Variants of a minibinder against a phage tail assembly protein

Target, phage tail assembly protein: MTKKSEDLAAATNSAVKSSFEHEFKVPLPYGPDKTLEKVTIRRPMGGDLRGVKLAMLQEIDAGVLFALLPRITTPLITEAHVQKIDPIDAVTIMVGINDFFSA

Starting binder: SHLARLRRRLRRRLSPRQRRLIESLVRVLREFAGSPEDLDRAADAMARIYIALVRGEPGSAYLSGEEPPPGDEAEIAFMKEMLKAAARE

Folding the sequences together gives this model.
Amino acid sequence: MTKKSEDLAAATNSAVKSSFEHEFKVPLPYGPDKTLEKVTIRRPMGGDLRGVKLAMLQEIDAGVLFALLPRITTPLITEAHVQKIDPIDAVTIMVGINDFFSA
Amino acid sequence: SHLARLRRRLRRRLSPRQRRLIESLVRVLREFAGSPEDLDRAADAMARIYIALVRGEPGSAYLSGEEPPPGDEAEIAFMKEMLKAAARE
């Protein structure tokens, strides 16, 4: 049992996702005459969750985008950028973020 | 209501957490969708998310250009219309 458990744990660890890349279906306005075509979104760490209410994480609503994206994106996007995200991209990003919190 | 009808279907097919995700996405559509075309495209994406969840896959499995398995097209179309109706309510 112990050796099987260790082998299973090792295999599971190698599959742990730490980030995902989102390709905008509608390129995001990103400064004058510029658009952002993709962004890397990393798994939030404890510091990234500072000030984020537990209920917001449990229900995963639009507030999650505004609270987290400015902290976990590369290139960095701001709340002003979040306001301009197309609905198809917003939906897709919320799913990816929700996947980080699924047990 | 359209939302009530959607909730009944979700309860049959998805876990409570998965159901809450779909319901949250409906709220996002209501908040962000500015045109019928935006709603249509986003609802299609949400229907693909739904199918992935029903099949026990990550919600993002069919969004990055990967097609869902054959045989799901009718259910995607049906769910897309349910999601659009719930979002317009």

All structures and outcomes here come from computed predictions, not from measurements.

Round 1. When it comes to A42E, predicted binding gets worse. The binder's A42, in helix 3, rests against target P87, and with glutamate there the complex cannot be modelled with confidence. A longer, charged side chain probably fits poorly against the proline ring, especially with the target's acidic D86 next door. The starting design remains the template, the best design so far, on which the next swap is made.

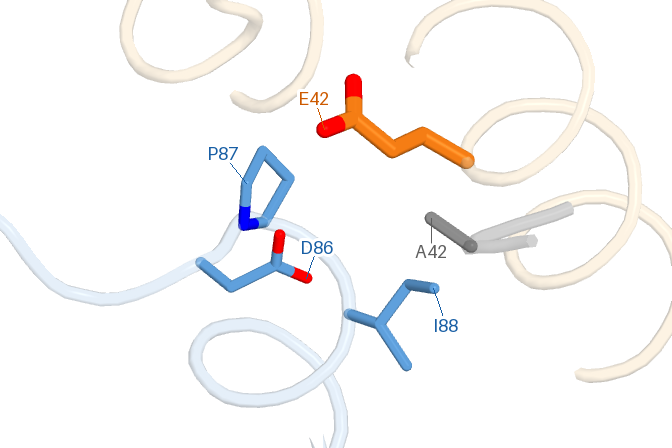
A42E is shown with the old side chain in gray, the new one in orange, and target D86, P87 and I88 in blue. Here and below, any dashes link polar atoms that lie close in one sampled model; the description keeps to bonds found in a majority of the models.

Round 2. Relative to the template, R17H+L21A+A33R makes the predicted interaction far weaker. In the template, R17 and L21 of helix 2 both meet target N98, the first by a hydrogen bond and the second by packing, while loop residue A33 grazes target P87. The variant has no reliable bound arrangement. Losing the hold on N98 could be the trouble, but the three swaps cannot be separated, and none is kept.

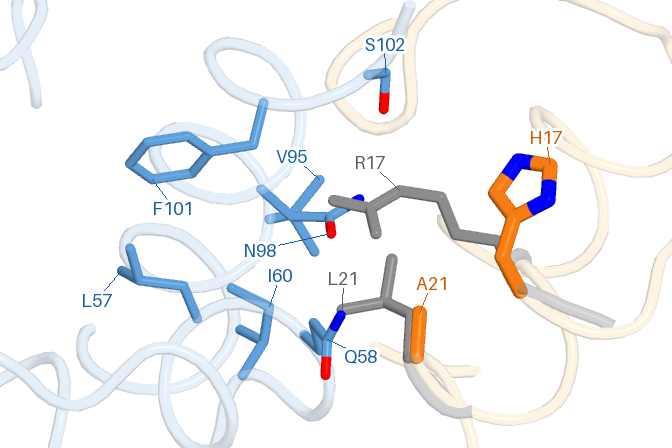
R17H and L21A are laid onto the earlier design's pose, near target I60, V95, N98 and S102.

Round 3. The D38Q variant is predicted to bind far more avidly than the template. D38, in helix 3 of the binder, holds a negative charge close to target D86. Glutamine instead hydrogen-bonds to D86 and lies against target P87, so it likely turns a repulsion into an attraction. Elsewhere, binder V28 picks up target V91 and binder F32 picks up target V82 and I85, though binder L63 leaves target T92. This variant becomes the template.

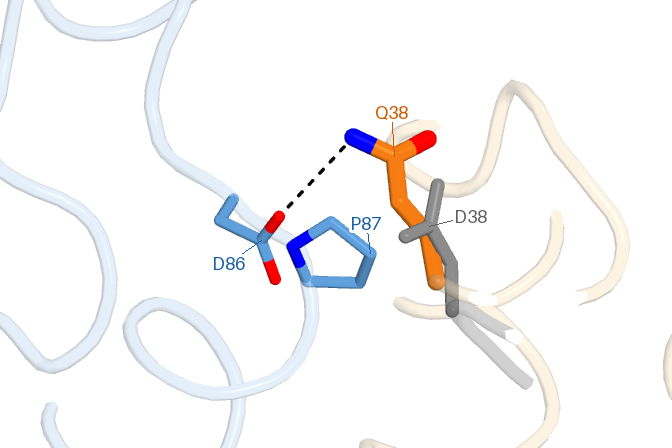
D38Q is shown beside target D86 and P87.

Round 4. Introduced into this binder, A45L is a roughly neutral change for predicted binding. Alanine at this helix 3 position touches target I88, and leucine reaches target V91 as well. Binder S24 adds contacts with target E59 and I60, and binder R27 forms a salt bridge with target D61, but binder I49 comes off target V95. The gains and the loss may offset each other, and the template is unchanged.

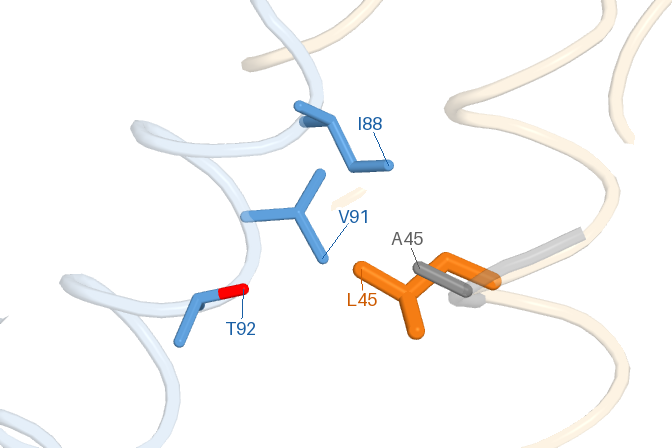
A45L is shown with target I88, V91 and T92.

Round 5. In the S64N variant, the modelled association with the target is about as strong as in the template. Neither serine nor asparagine at this binder loop position keeps a lasting contact with the target, which probably explains the indifference. The template keeps S64.

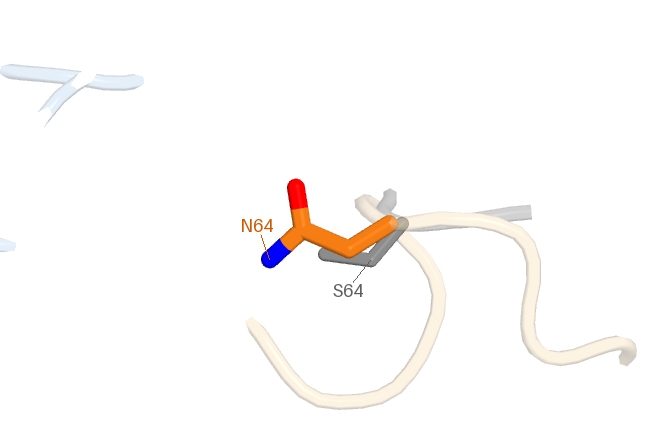
S64N is shown with no target residue close enough to draw.

Round 6. With L21Q, predicted binding gets much worse. The binder's L21 lies against target N98, whereas glutamine hydrogen-bonds to it and also touches target E59 and I60. Other contacts appear too, including a hydrogen bond from binder S60 to target D99. However, binder V28 loses target A90 and V91, and binder F32 loses target F66. The new polar contacts seem a poor trade for that hydrophobic packing, and the swap is dropped.

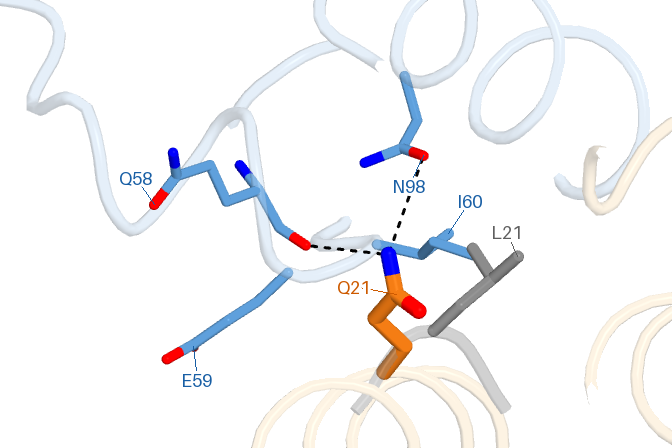
L21Q is shown among target Q58, E59, I60 and N98.

Round 7. Compared with the template, L21T weakens the computed interaction. Threonine hardly reaches target N98, and binder A45 loses target I88, although binder R17 and S24 gain hydrogen bonds to target N98 and the E59 backbone, respectively. Since both a longer and a shorter polar residue fare badly, leucine's nonpolar bulk appears to be what matters. L21 stays.

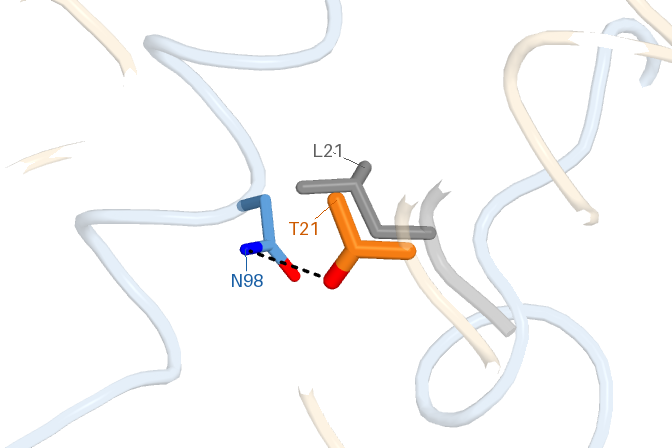
L21T is shown next to target N98.

Round 8. The S24F variant is expected to bind far less avidly than the template. The binder's S24, in helix 2, hydrogen-bonds to the backbone of target I60, and with phenylalanine the binder's placement becomes uncertain. The ring cannot replace that hydrogen bond and is probably too large to sit so close to the target's main chain. The template retains serine.

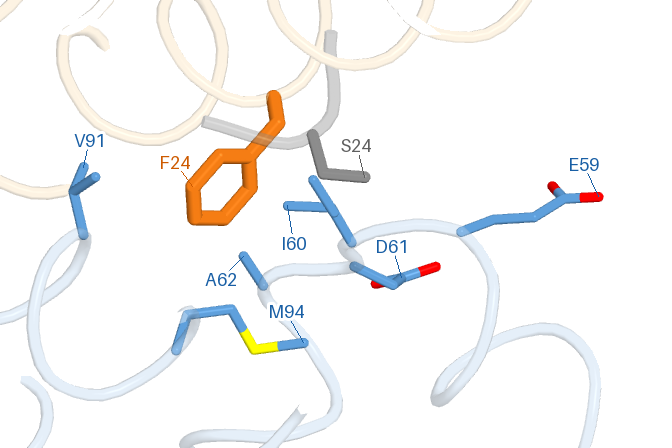
S24F is shown with target E59, I60, D61, A62, V91 and M94.

Round 9. In this binder, M46V is an improvement for predicted binding. Both methionine and valine at this helix 3 position sit against target V91, so the contacts alone do not explain the gain. A compact side chain with less flexibility to lose may simply suit the spot. M46V is carried into the template.

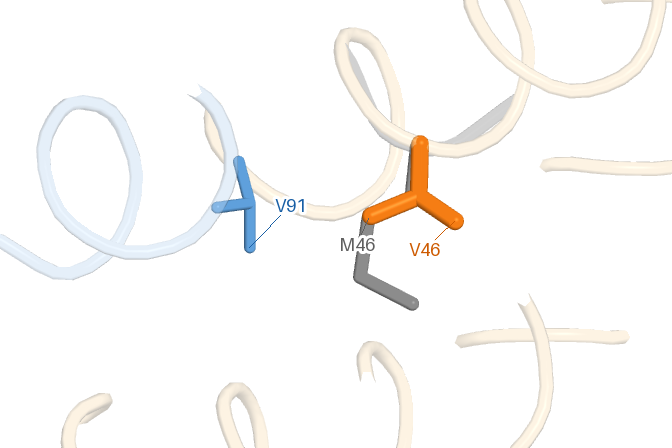
M46V is shown beside target V91.

Round 10. In the A33V variant, the predicted hold on the target is weaker than in the template. The binder's loop residue A33 now nestles against target P87, but valine, despite its extra size, keeps no stable contact. Binder R17, V28 and F32 also lose target S102, A90 and L65, respectively. The branched side chain may disturb the loop and, through it, the seating of helix 2. Alanine stays.

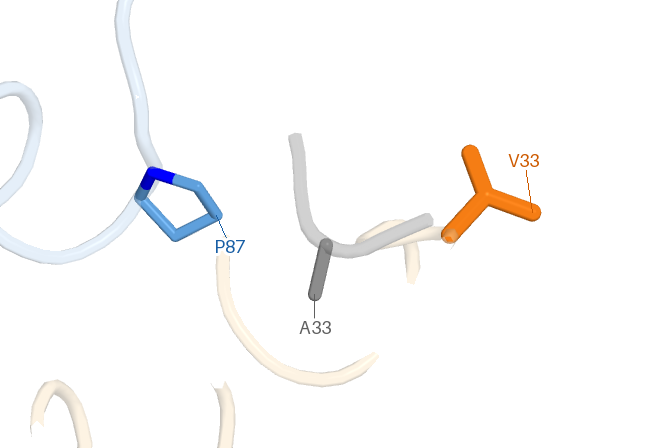
A33V is shown near target P87.

Round 11. As for R17Q, predicted binding stays about where it was. The binder's R17 hydrogen-bonds to both the side chain and the backbone of target N98 and leans on target S102, while glutamine makes no persistent contact. Those interactions apparently contribute little, as is common where water competes for polar groups. This hints that R17H is not the main problem in round 2, though histidine is not tested alone. The template keeps R17.

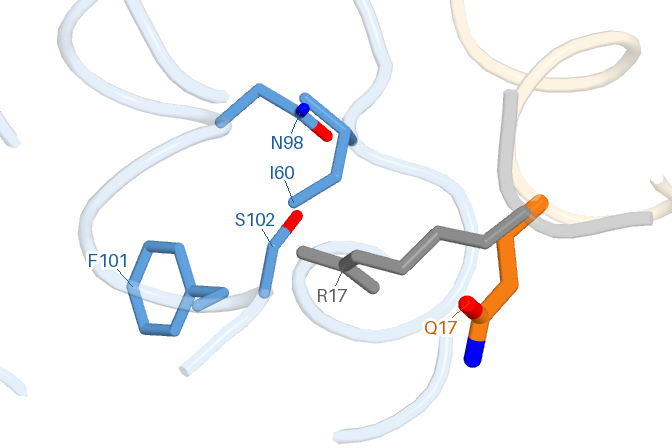
R17Q is shown with target I60, N98, F101 and S102.

Round 12. Relative to the template, E31R+G34R makes the modelled interaction stronger. The binder's E31, in helix 2, only brushes target A62 and F66, whereas R31 lies against F66, and arginine's long chain and flat cationic tip generally suit an aromatic ring. In the following loop, G34 has no regular partner, but R34 hydrogen-bonds to the backbone of target Q83. Binder S24 also settles against target I60. Either swap or both could be responsible, and they enter the template together.

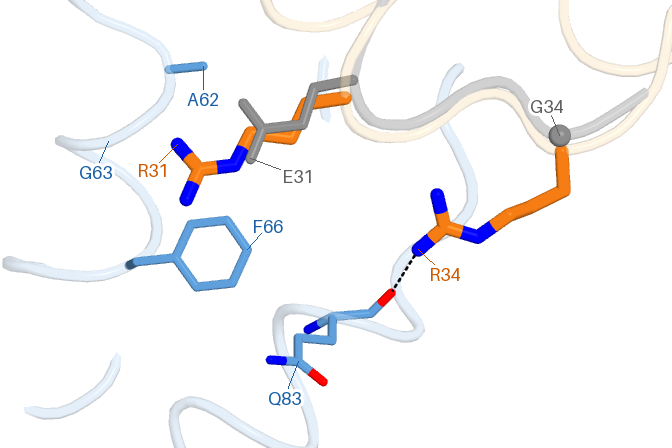
E31R and G34R are shown with target A62, G63, F66 and Q83.

Round 13. The A45L+G59A+S64N variant is predicted to bind more avidly than the template. At binder position 45, leucine turns marginal contact with target I88 and V91 into proper packing. In the binder's loop, A59 skims target V95 just as glycine does, and N64 comes lightly against target K25. Binder L63 takes over from binder I49 on target V95. A45L and S64N are each neutral on an earlier template, so the gain could come from G59A, from the combination or from the changed background. All three are carried forward.

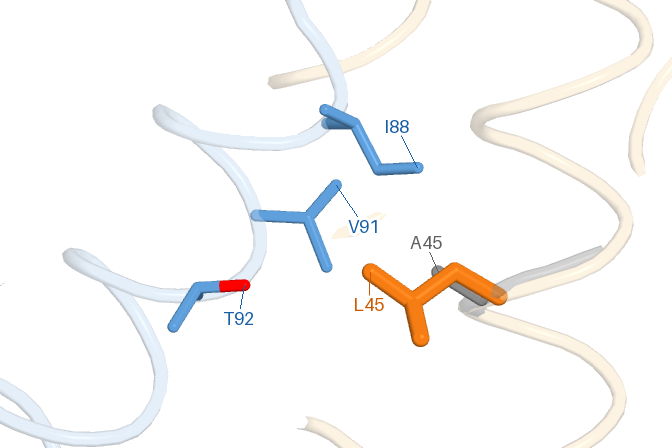
A45L is shown alongside target I88, V91 and T92.

Round 14. Introduced into this template, V28M is a setback for predicted binding. The binder's V28, in helix 2, sits among target A62, A90, V91 and M94. Methionine reaches target L65 but gives up V91, and binder S24 loses its packing against target I60. A new salt bridge from binder R27 to target E59 does not seem to compensate. The pocket probably fits a short, branched side chain better, and valine stays.

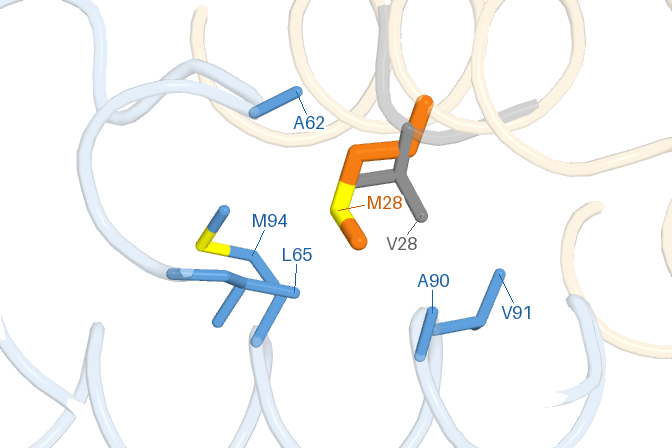
V28M is shown amid target A62, L65, A90, V91 and M94.

Round 15. In the L25M+L63G variant, the computed association is weaker than in the template. Methionine at position 25 of helix 2 keeps leucine's partners, target V91 and M94, while glycine in the loop loses L63's contact with target V95. Contacts also reshuffle along helix 2, where binder R27 trades a hydrogen bond to the backbone of target E59 for a salt bridge to its side chain, and binder S24 no longer packs against target I60. Either swap could be at fault, and neither is kept.

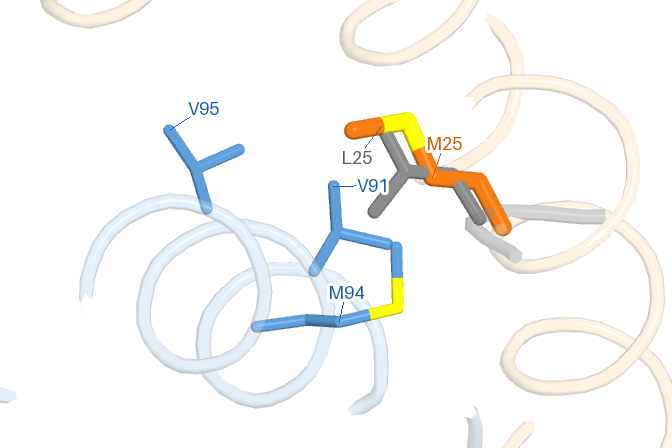
L25M is shown with target V91, M94 and V95.

Round 16. When it comes to E66G, predicted binding is essentially unchanged. The binder's E66 sits in a loop with no sustained target contact, and glycine makes none either. The charge there seems to matter little to the interface, and the template stays as it is.

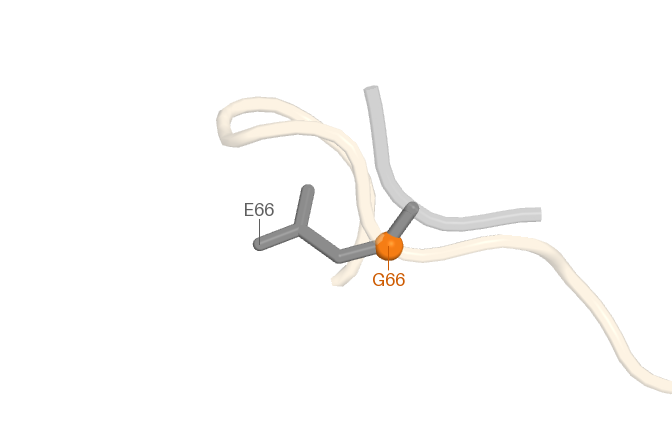
E66G is shown without target residues, as none lies near enough.

Round 17. Against the template, L63E makes the predicted interaction neither clearly stronger nor weaker. Leucine's contact with target V95 goes, and glutamate only grazes target K25 and T92. Binder L25 gains a contact with V95, which may cover the loss. L63 thus looks dispensable, which casts suspicion on L25M in round 15, although glycine could affect the loop differently from glutamate. The swap is not adopted.

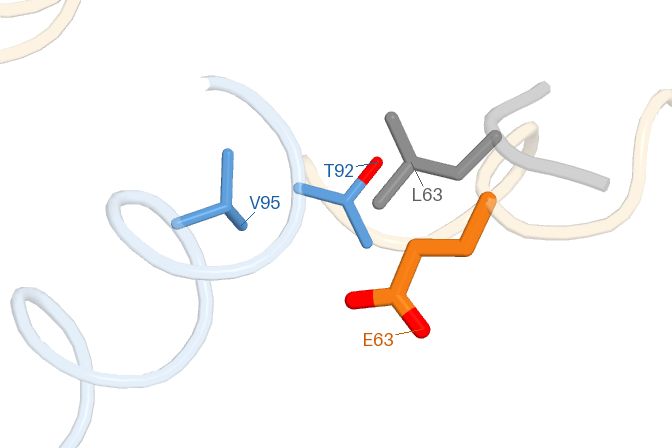
L63E is shown near target T92 and V95.

Round 18. The A42M variant is expected to bind much less avidly than the template. Methionine keeps alanine's contact with target P87 and adds target I88, but the whole binder shifts. Its A59 and S60 form hydrogen bonds to target D99, while its S24 and R27 lose theirs to the backbone of target I60 and E59, and its L25 comes off target M94. Together with A42E, this suggests that there is little room at position 42, whether the side chain is charged or not. Alanine stays.

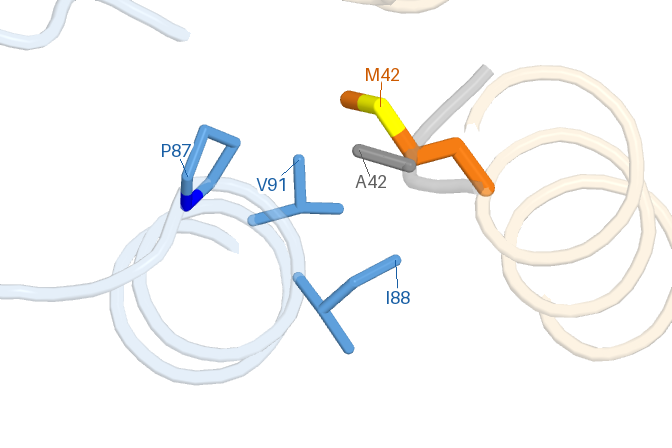
A42M is shown with target P87, I88 and V91.

The best design overall is the template from round 13, carrying E31R+G34R+D38Q+A45L+M46V+G59A+S64N. It is predicted to bind far better than the start, and its interface is modelled with confidence.

Final binder: SHLARLRRRLRRRLSPRQRRLIESLVRVLRRFARSPEQLDRAADLVARIYIALVRGEPASAYLNGEEPPPGDEAEIAFMKEMLKAAARE

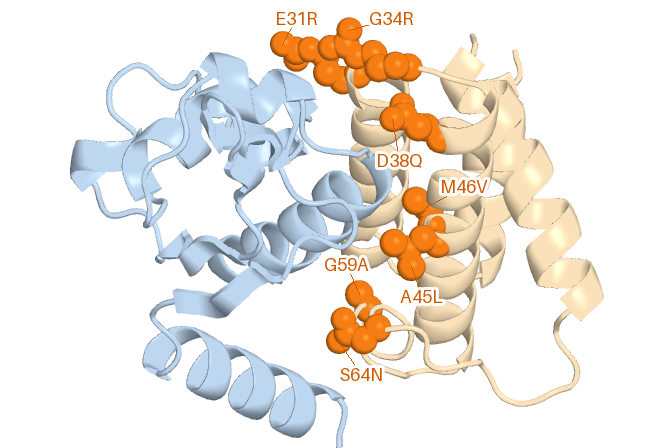
The whole final complex is shown with the target in pale blue, the binder in pale orange, and side chains that differ from the start as orange spheres.

For this target, the predictions favor a closely fitted hydrophobic face on helices 2 and 3. On helix 2, that means leucine at 21 against target N98, leucine at 25 on target V91 and M94, and a compact valine at 28 among target A62, A90, V91 and M94. Binder F32, which is never varied, spans target L65, F66, V82, I85, P87 and A90. On helix 3, valine is preferred to methionine at 46, and leucine at 45 fits over target I88 and V91, though it brings no gain when tried alone. Binder positions 33 and 42, both against target P87, do best as alanine.

Around this face, the predictions favor a neutral hydrogen-bonding residue at binder position 38 opposite target D86, the clearest single gain, and a small serine at 24 to meet the backbone of target E59 and I60. Arginines at 31 and 34, facing target F66 and Q83, help when introduced together. Binder positions 17, 63, 64 and 66 tolerate the single swaps tried. The things to avoid are negative charge near target D86, polar residues at binder position 21, and extra bulk at 24, 28, 33 or 42, even where the larger side chain picks up a new contact.